# Nanobody replacements against a HicA family toxin

The target is a bacterial addiction module toxin of the HicA family. Its binding site lies on beta strands and an adjoining loop, with basic side chains beside small hydrophobic ones. Every structure and outcome here is a computed prediction, with no binding measurement behind it.

Target sequence: MGRVGPLSSKEIELILTSKGFSLARQKGSHRVFRNNNGNIVVVPQSKSIPPGTIASIIRQSNLPRSLFESPQP

Starting nanobody: QVQLQESGGGSVQAGGSLRLSCVASGSTSDIFFMDWYRQAPGKQRELVAGIDTDGTAIYGDFVKGRFTISRDNAKNTVYLQMDSLKPEDTAVYYCAAKELDPDGYVKTYWGHGTQVTVSS

Numbering is sequential along each chain, without an antibody scheme. Target residues are labelled as such; all others belong to the nanobody. Each mutant is built on and compared with the reference, the best design so far.

## Gly50Lys and Asp103Arg

Q: Gly50 in CDR2 grazes target Arg34, and Asp103 in CDR3 grazes target His30. What do Gly50Lys and Asp103Arg do together?

A: The mutant ranks worse, and no reliable binding mode emerges. Both replacements add positive charge, which this basic site may repel.

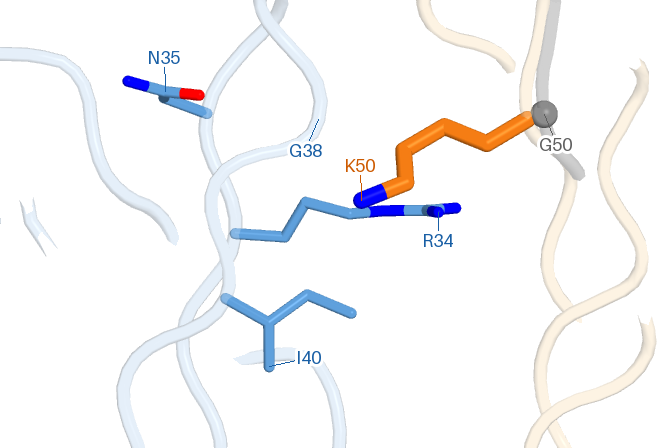
Gly50Lys is laid onto the reference pose near target Arg34 and Ile40, with the old residue gray, the new one orange and the target blue. The close-ups each come from a single predicted structure, whose polar contacts are dashed; the discussion ignores those that don't recur across predictions.

## Phe32Ile and Phe33Gly

Q: In CDR1, Phe32 rests on target Arg25 and Val32, and Phe33 on target Ala24, Arg34 and Ile40. How do Phe32Ile and Phe33Gly fare?

A: The pair is predicted to be deleterious, with an uncertain pose. Glycine offers no side chain to cover the hydrophobic surface, a plausible cause, though the replacements are not separated here.

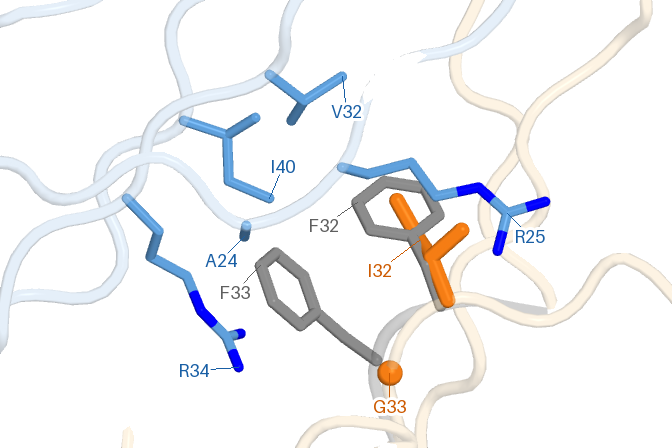
Phe32Ile and Phe33Gly are overlaid on the reference pose by target Arg25, Val32 and Ile40.

## Lys98His and Asp101Ser

Q: In CDR3, Lys98 lies against target Ile40, while Asp101 has no lasting contact. What follows from Lys98His and Asp101Ser?

A: Predicted affinity is higher, and this mutant becomes the reference. His98 still meets target Ile40 and Ser101 stays free, so the contacts leave the gain unexplained. Removing a positive charge near a basic surface may help.

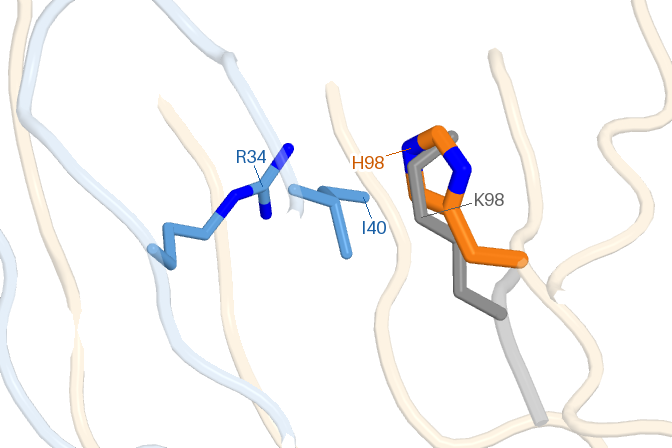
Lys98His is shown with target Arg34 and Ile40.

## Tyr59Leu

Q: Tyr59 in CDR2 only brushes target Asn36. Does Tyr59Leu matter?

A: It is predicted to be neutral and is not kept. Leucine makes the same faint contact, suggesting that the ring contributes little.

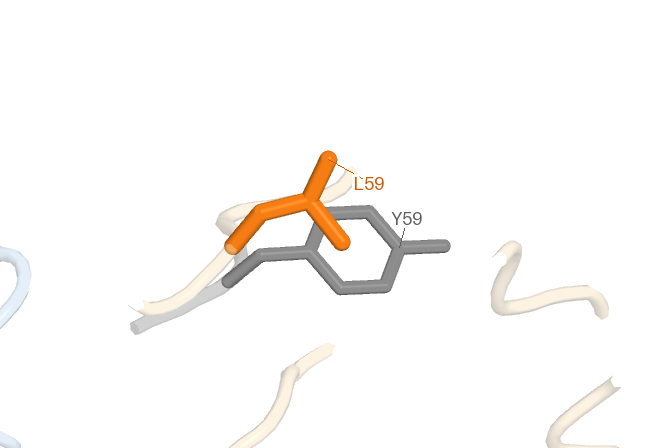
Tyr59Leu is shown with no target residue close enough to draw.

## Phe32Leu and Phe33His

Q: Phe32 covers target Arg25 and Val32, and Phe33 covers target Ala24, Arg34 and Ile40. What about Phe32Leu with Phe33His?

A: The predicted loss is large, and the nanobody cannot be placed reliably. Polar histidine may suit the hydrophobic patch poorly, although Leu32 could share the blame.

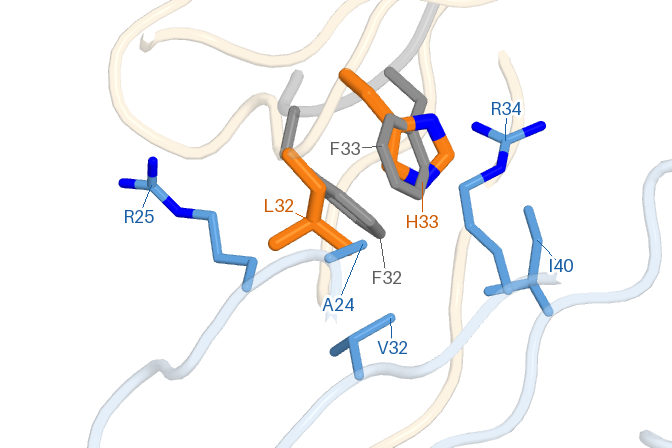
Phe32Leu and Phe33His appear with target Ala24, Arg25, Val32, Arg34 and Ile40.

## Val106Ile

Q: Val106 in CDR3 just reaches target Ile40 and Val42. What does Val106Ile change?

A: The mutant ranks about the same, so the reference stands. The longer side chain packs against both residues, but this brings no evident advantage.

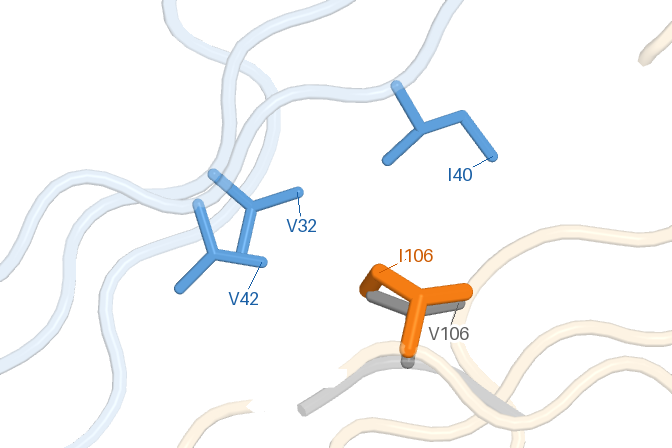
Val106Ile is shown with target Val32, Ile40 and Val42.

## Asp35Glu and Tyr59Val

Q: Asp35 in CDR1 forms a salt bridge with target Arg34, and Tyr59 skims target Asn36. How do Asp35Glu and Tyr59Val rank?

A: They rank far worse, without a dependable pose. Since position 59 accepted leucine, suspicion falls on Glu35, whose extra carbon may misplace the charge.

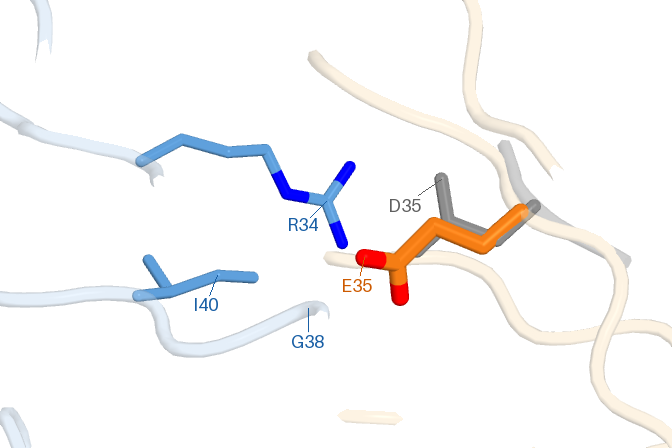
Asp35Glu is laid onto the reference pose beside target Arg34, Gly38 and Ile40.

## Asp35Tyr and Gly104Met

Q: Asp35 pairs with target Arg34, while Gly104 in CDR3 grazes target His30 and Val42. What comes of Asp35Tyr and Gly104Met?

A: The combination is predicted to be severely damaging, and no clear pose forms. Tyrosine cannot make the salt bridge, and methionine may crowd or distort the loop; either could be responsible.

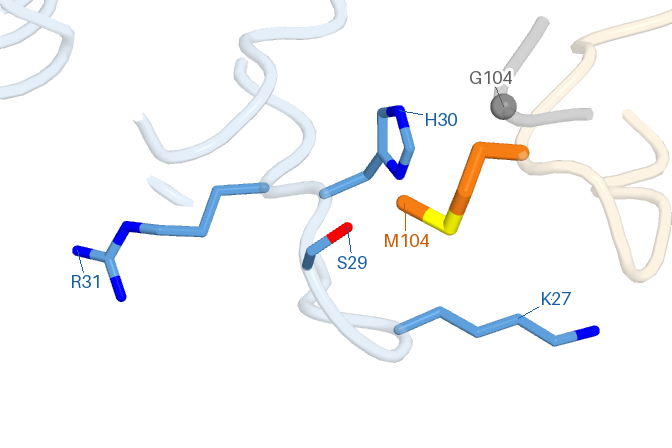
Gly104Met is overlaid on the reference pose near target Lys27, Ser29, His30 and Arg31.

## Pro102Asp and Val106Leu

Q: Pro102 in CDR3 has no stable contact, and Val106 lightly meets target Ile40 and Val42. What is the effect of Pro102Asp with Val106Leu?

A: There is a predicted gain, and both are carried forward. Asp102 forms a salt bridge with target Lys27, and Leu106 settles against target Ile40. The charge pair is the likelier contributor, since added packing by Ile106 made no difference, but neither replacement is tested alone.

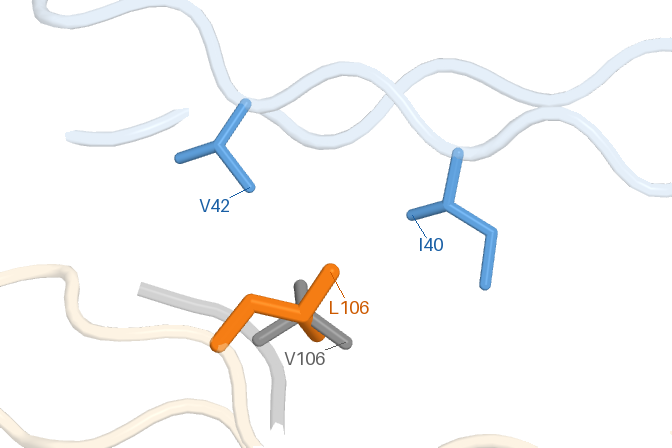
Val106Leu is shown with target Ile40 and Val42.

## Phe32Ile

Q: Phe32 sits against target Arg25 and Val32. What does Phe32Ile do on its own?

A: It is predicted to be strongly beneficial and joins the reference. Ile32 keeps both contacts, and Asp54 in CDR2 gains a salt bridge with target Arg25. The smaller side chain may give that arginine room to reach the acid. This also points to Gly33 as the trouble in the earlier pairing.

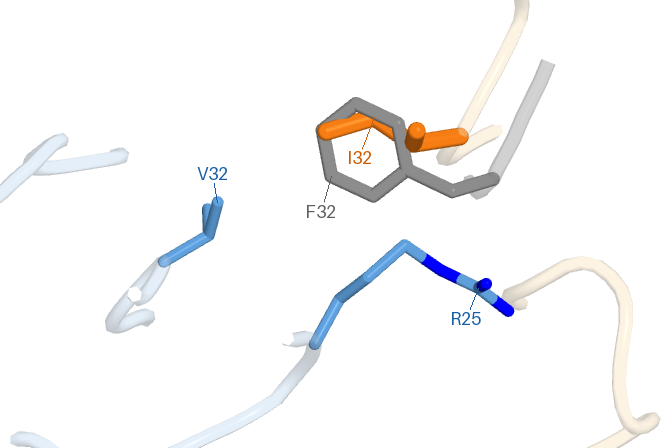
Phe32Ile is shown with target Arg25 and Val32.

## Asp52His and Leu100Tyr

Q: Asp52 in CDR2 brushes target Ala24 and Arg25. Leu100 in CDR3 makes a backbone hydrogen bond to target Lys27 and packs against it and target Val42. How do Asp52His and Leu100Tyr fare?

A: Predicted affinity is much lower. His52 hydrogen-bonds to the backbone of target Ala24, and Tyr100 spreads over target Lys27, His30, Val32 and Val42 without the backbone bond. Thr53 and Asp54 release target Arg25, and Tyr37 loses its hydrogen bond to the backbone of target Gly38. The larger side chains may shift the nanobody out of register.

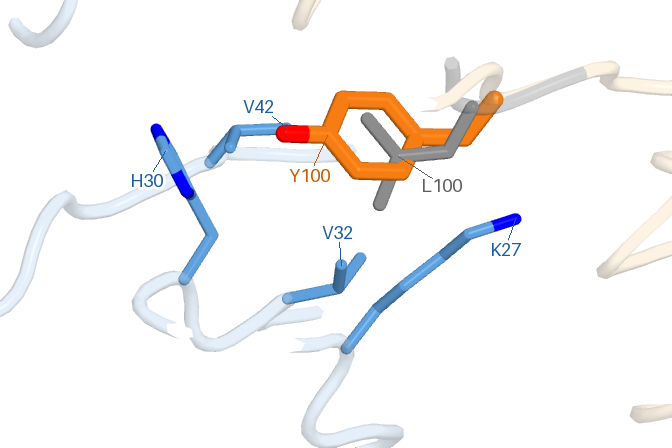
Leu100Tyr is shown with target Lys27, His30, Val32 and Val42.

## Ile32Phe and Glu99Asp

Q: Ile32 contacts target Arg25 and Val32, whereas Glu99 in CDR3 has no steady partner. What happens with Ile32Phe and Glu99Asp?

A: The mutant ranks far worse. Phe32 touches the same residues and Asp99 remains free, but the bridge from Asp54 to target Arg25 disappears. This mirrors the Phe32Ile result, implicating the ring.

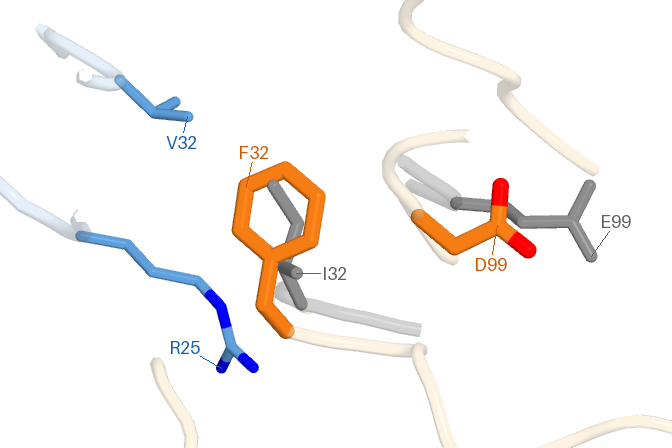
Ile32Phe and Glu99Asp are shown with target Arg25 and Val32.

## Leu100Asp

Q: Leu100 lies against target Lys27 and Val42, with a backbone bond to the lysine. What does Leu100Asp bring?

A: It brings a large predicted loss. Asp100 only skims target Lys27 and His30, and two salt bridges vanish: Asp30 to target Lys27 and Asp54 to target Arg25. Even beside a lysine, this position seems to need hydrophobic packing that anchors the loop.

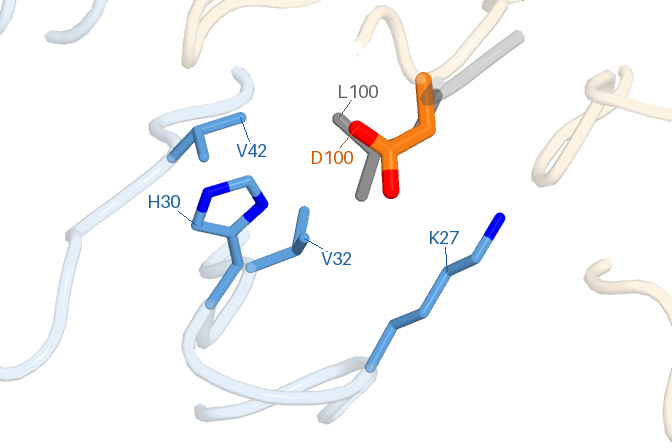
Leu100Asp is shown with target Lys27, His30, Val32 and Val42.

## Phe33Leu and Lys107Arg

Q: Phe33 spans target Ala24, Val32, Arg34 and Ile40, while Lys107 in CDR3 makes no lasting contact. How do Phe33Leu and Lys107Arg compare with the reference?

A: They are predicted to be tolerated, with no real change, and are not kept. Leu33 retains target Arg34 and Ile40, Arg107 stays free, and framework Tyr37 gains packing against target Gly38. Hydrophobic bulk at 33 apparently matters more than aromaticity.

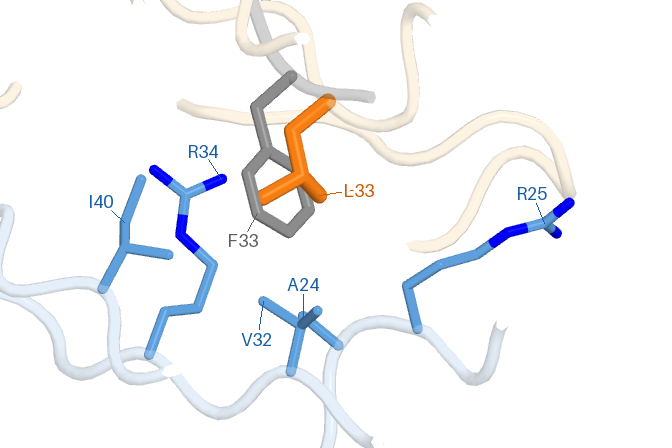
Phe33Leu is shown with target Ala24, Arg25, Val32, Arg34 and Ile40.

## Gly50Asn and Gly104His

Q: Gly50 lies just within reach of target Arg34, and Gly104 of target His30 and Val42. What do Gly50Asn and Gly104His do?

A: They are predicted to be highly deleterious, leaving the pose unresolved. Either site may lack room for a side chain or depend on glycine's flexible backbone.

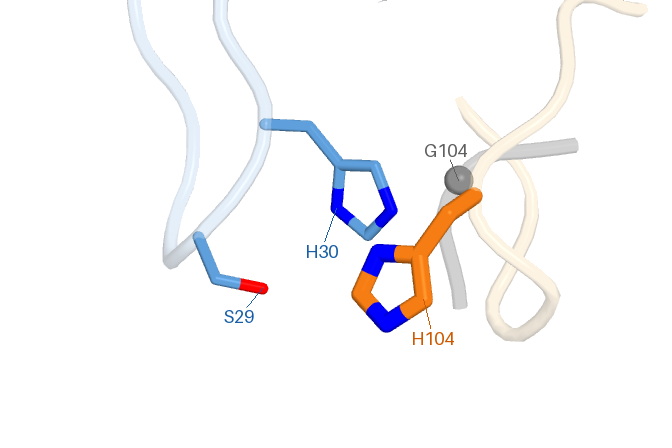
Gly104His is laid onto the reference pose near target Ser29 and His30.

## Gly104Gln

Q: Gly104 faintly contacts target His30 and Val42. What is the result of Gly104Gln alone?

A: Predicted affinity is lower. Gln104 finds no stable partner, and Tyr37 loses its bond to the backbone of target Gly38. Glycine probably permits a loop shape that larger residues disturb, consistent with the methionine and histidine mutants.

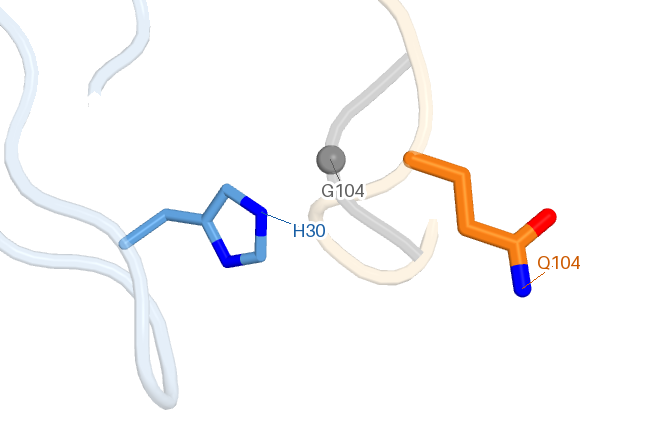
Gly104Gln is shown with target His30.

## Asp35Glu and Asp103Ala

Q: Asp35 bridges to target Arg34, and Asp103 brushes target His30. How do Asp35Glu and Asp103Ala perform?

A: The pair is predicted to be very damaging. Glu35 loses the salt bridge and merely grazes target Arg34 and Ile40, while Ala103 keeps its faint contact. Both Glu35 mutants fare badly, suggesting that length matters along with charge, though neither isolates it.

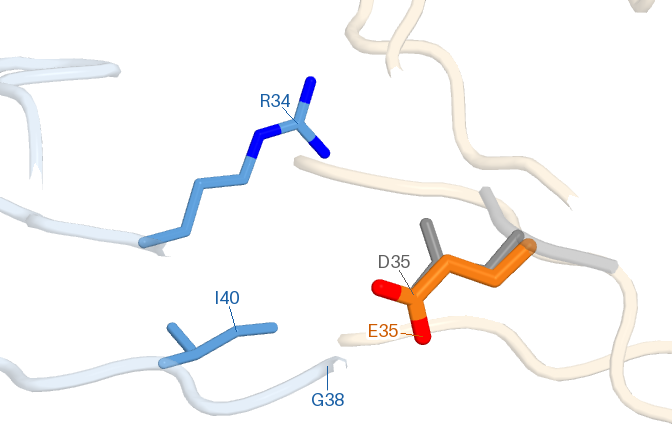
Asp35Glu is shown with target Arg34, Gly38 and Ile40.

## Asp52His and Leu100Thr

Q: Asp52 skims target Ala24 and Arg25, and Leu100 holds target Lys27 and Val42. What follows from Asp52His with Leu100Thr?

A: This mutant ranks far worse. His52 packs against target Ala24 and bonds to its backbone, and Asp102 gains a backbone hydrogen bond to target His30. However, Thr100 packs only against target Val32, Phe33 loses that valine, and Tyr37 and Leu47 lose target Gly38. Threonine may be too small to replace leucine, though His52 could also contribute.

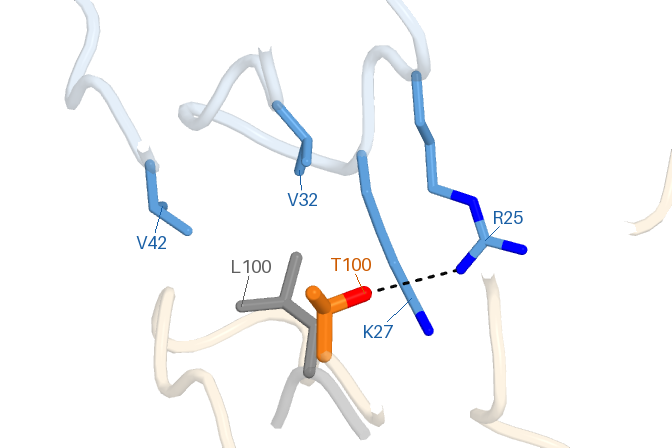
Leu100Thr is shown with target Arg25, Lys27, Val32 and Val42.

## What the target wants

The best design carries Phe32Ile, Lys98His, Asp101Ser, Pro102Asp and Val106Leu. It ranks far better than the start, and its predicted interface is moderately confident.

Final nanobody: QVQLQESGGGSVQAGGSLRLSCVASGSTSDIIFMDWYRQAPGKQRELVAGIDTDGTAIYGDFVKGRFTISRDNAKNTVYLQMDSLKPEDTAVYYCAAHELSDDGYLKTYWGHGTQVTVSS

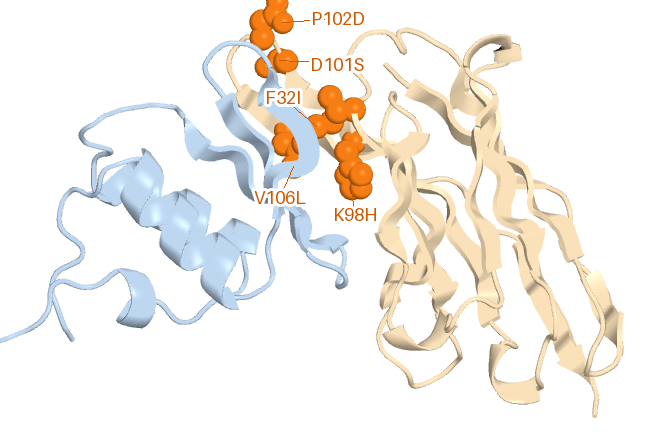
The final complex shows the target in pale blue and the nanobody in pale orange, with side chains that differ from the start as orange spheres.

The predictions favor well-placed acids facing the target's basic residues: Asp35 for target Arg34, Asp30 and Asp102 for target Lys27, and Asp54, supported by Thr53, for target Arg25.

Between these charges, they favor hydrophobic side chains of the proper size: isoleucine over phenylalanine at 32, phenylalanine or leucine at 33, and leucine at 100. His98 and Leu106 cover target Ile40, framework Tyr37 and Leu47 meet the target around Gly38, and Ile58 rests on target Arg34.

They argue against replacing Leu100, even with an acid, and against adding a side chain at Gly104. On the weaker evidence of paired replacements, they also disfavor changing Asp35, Gly50 or Asp52, placing glycine or histidine at 33, and adding positive charge facing the site.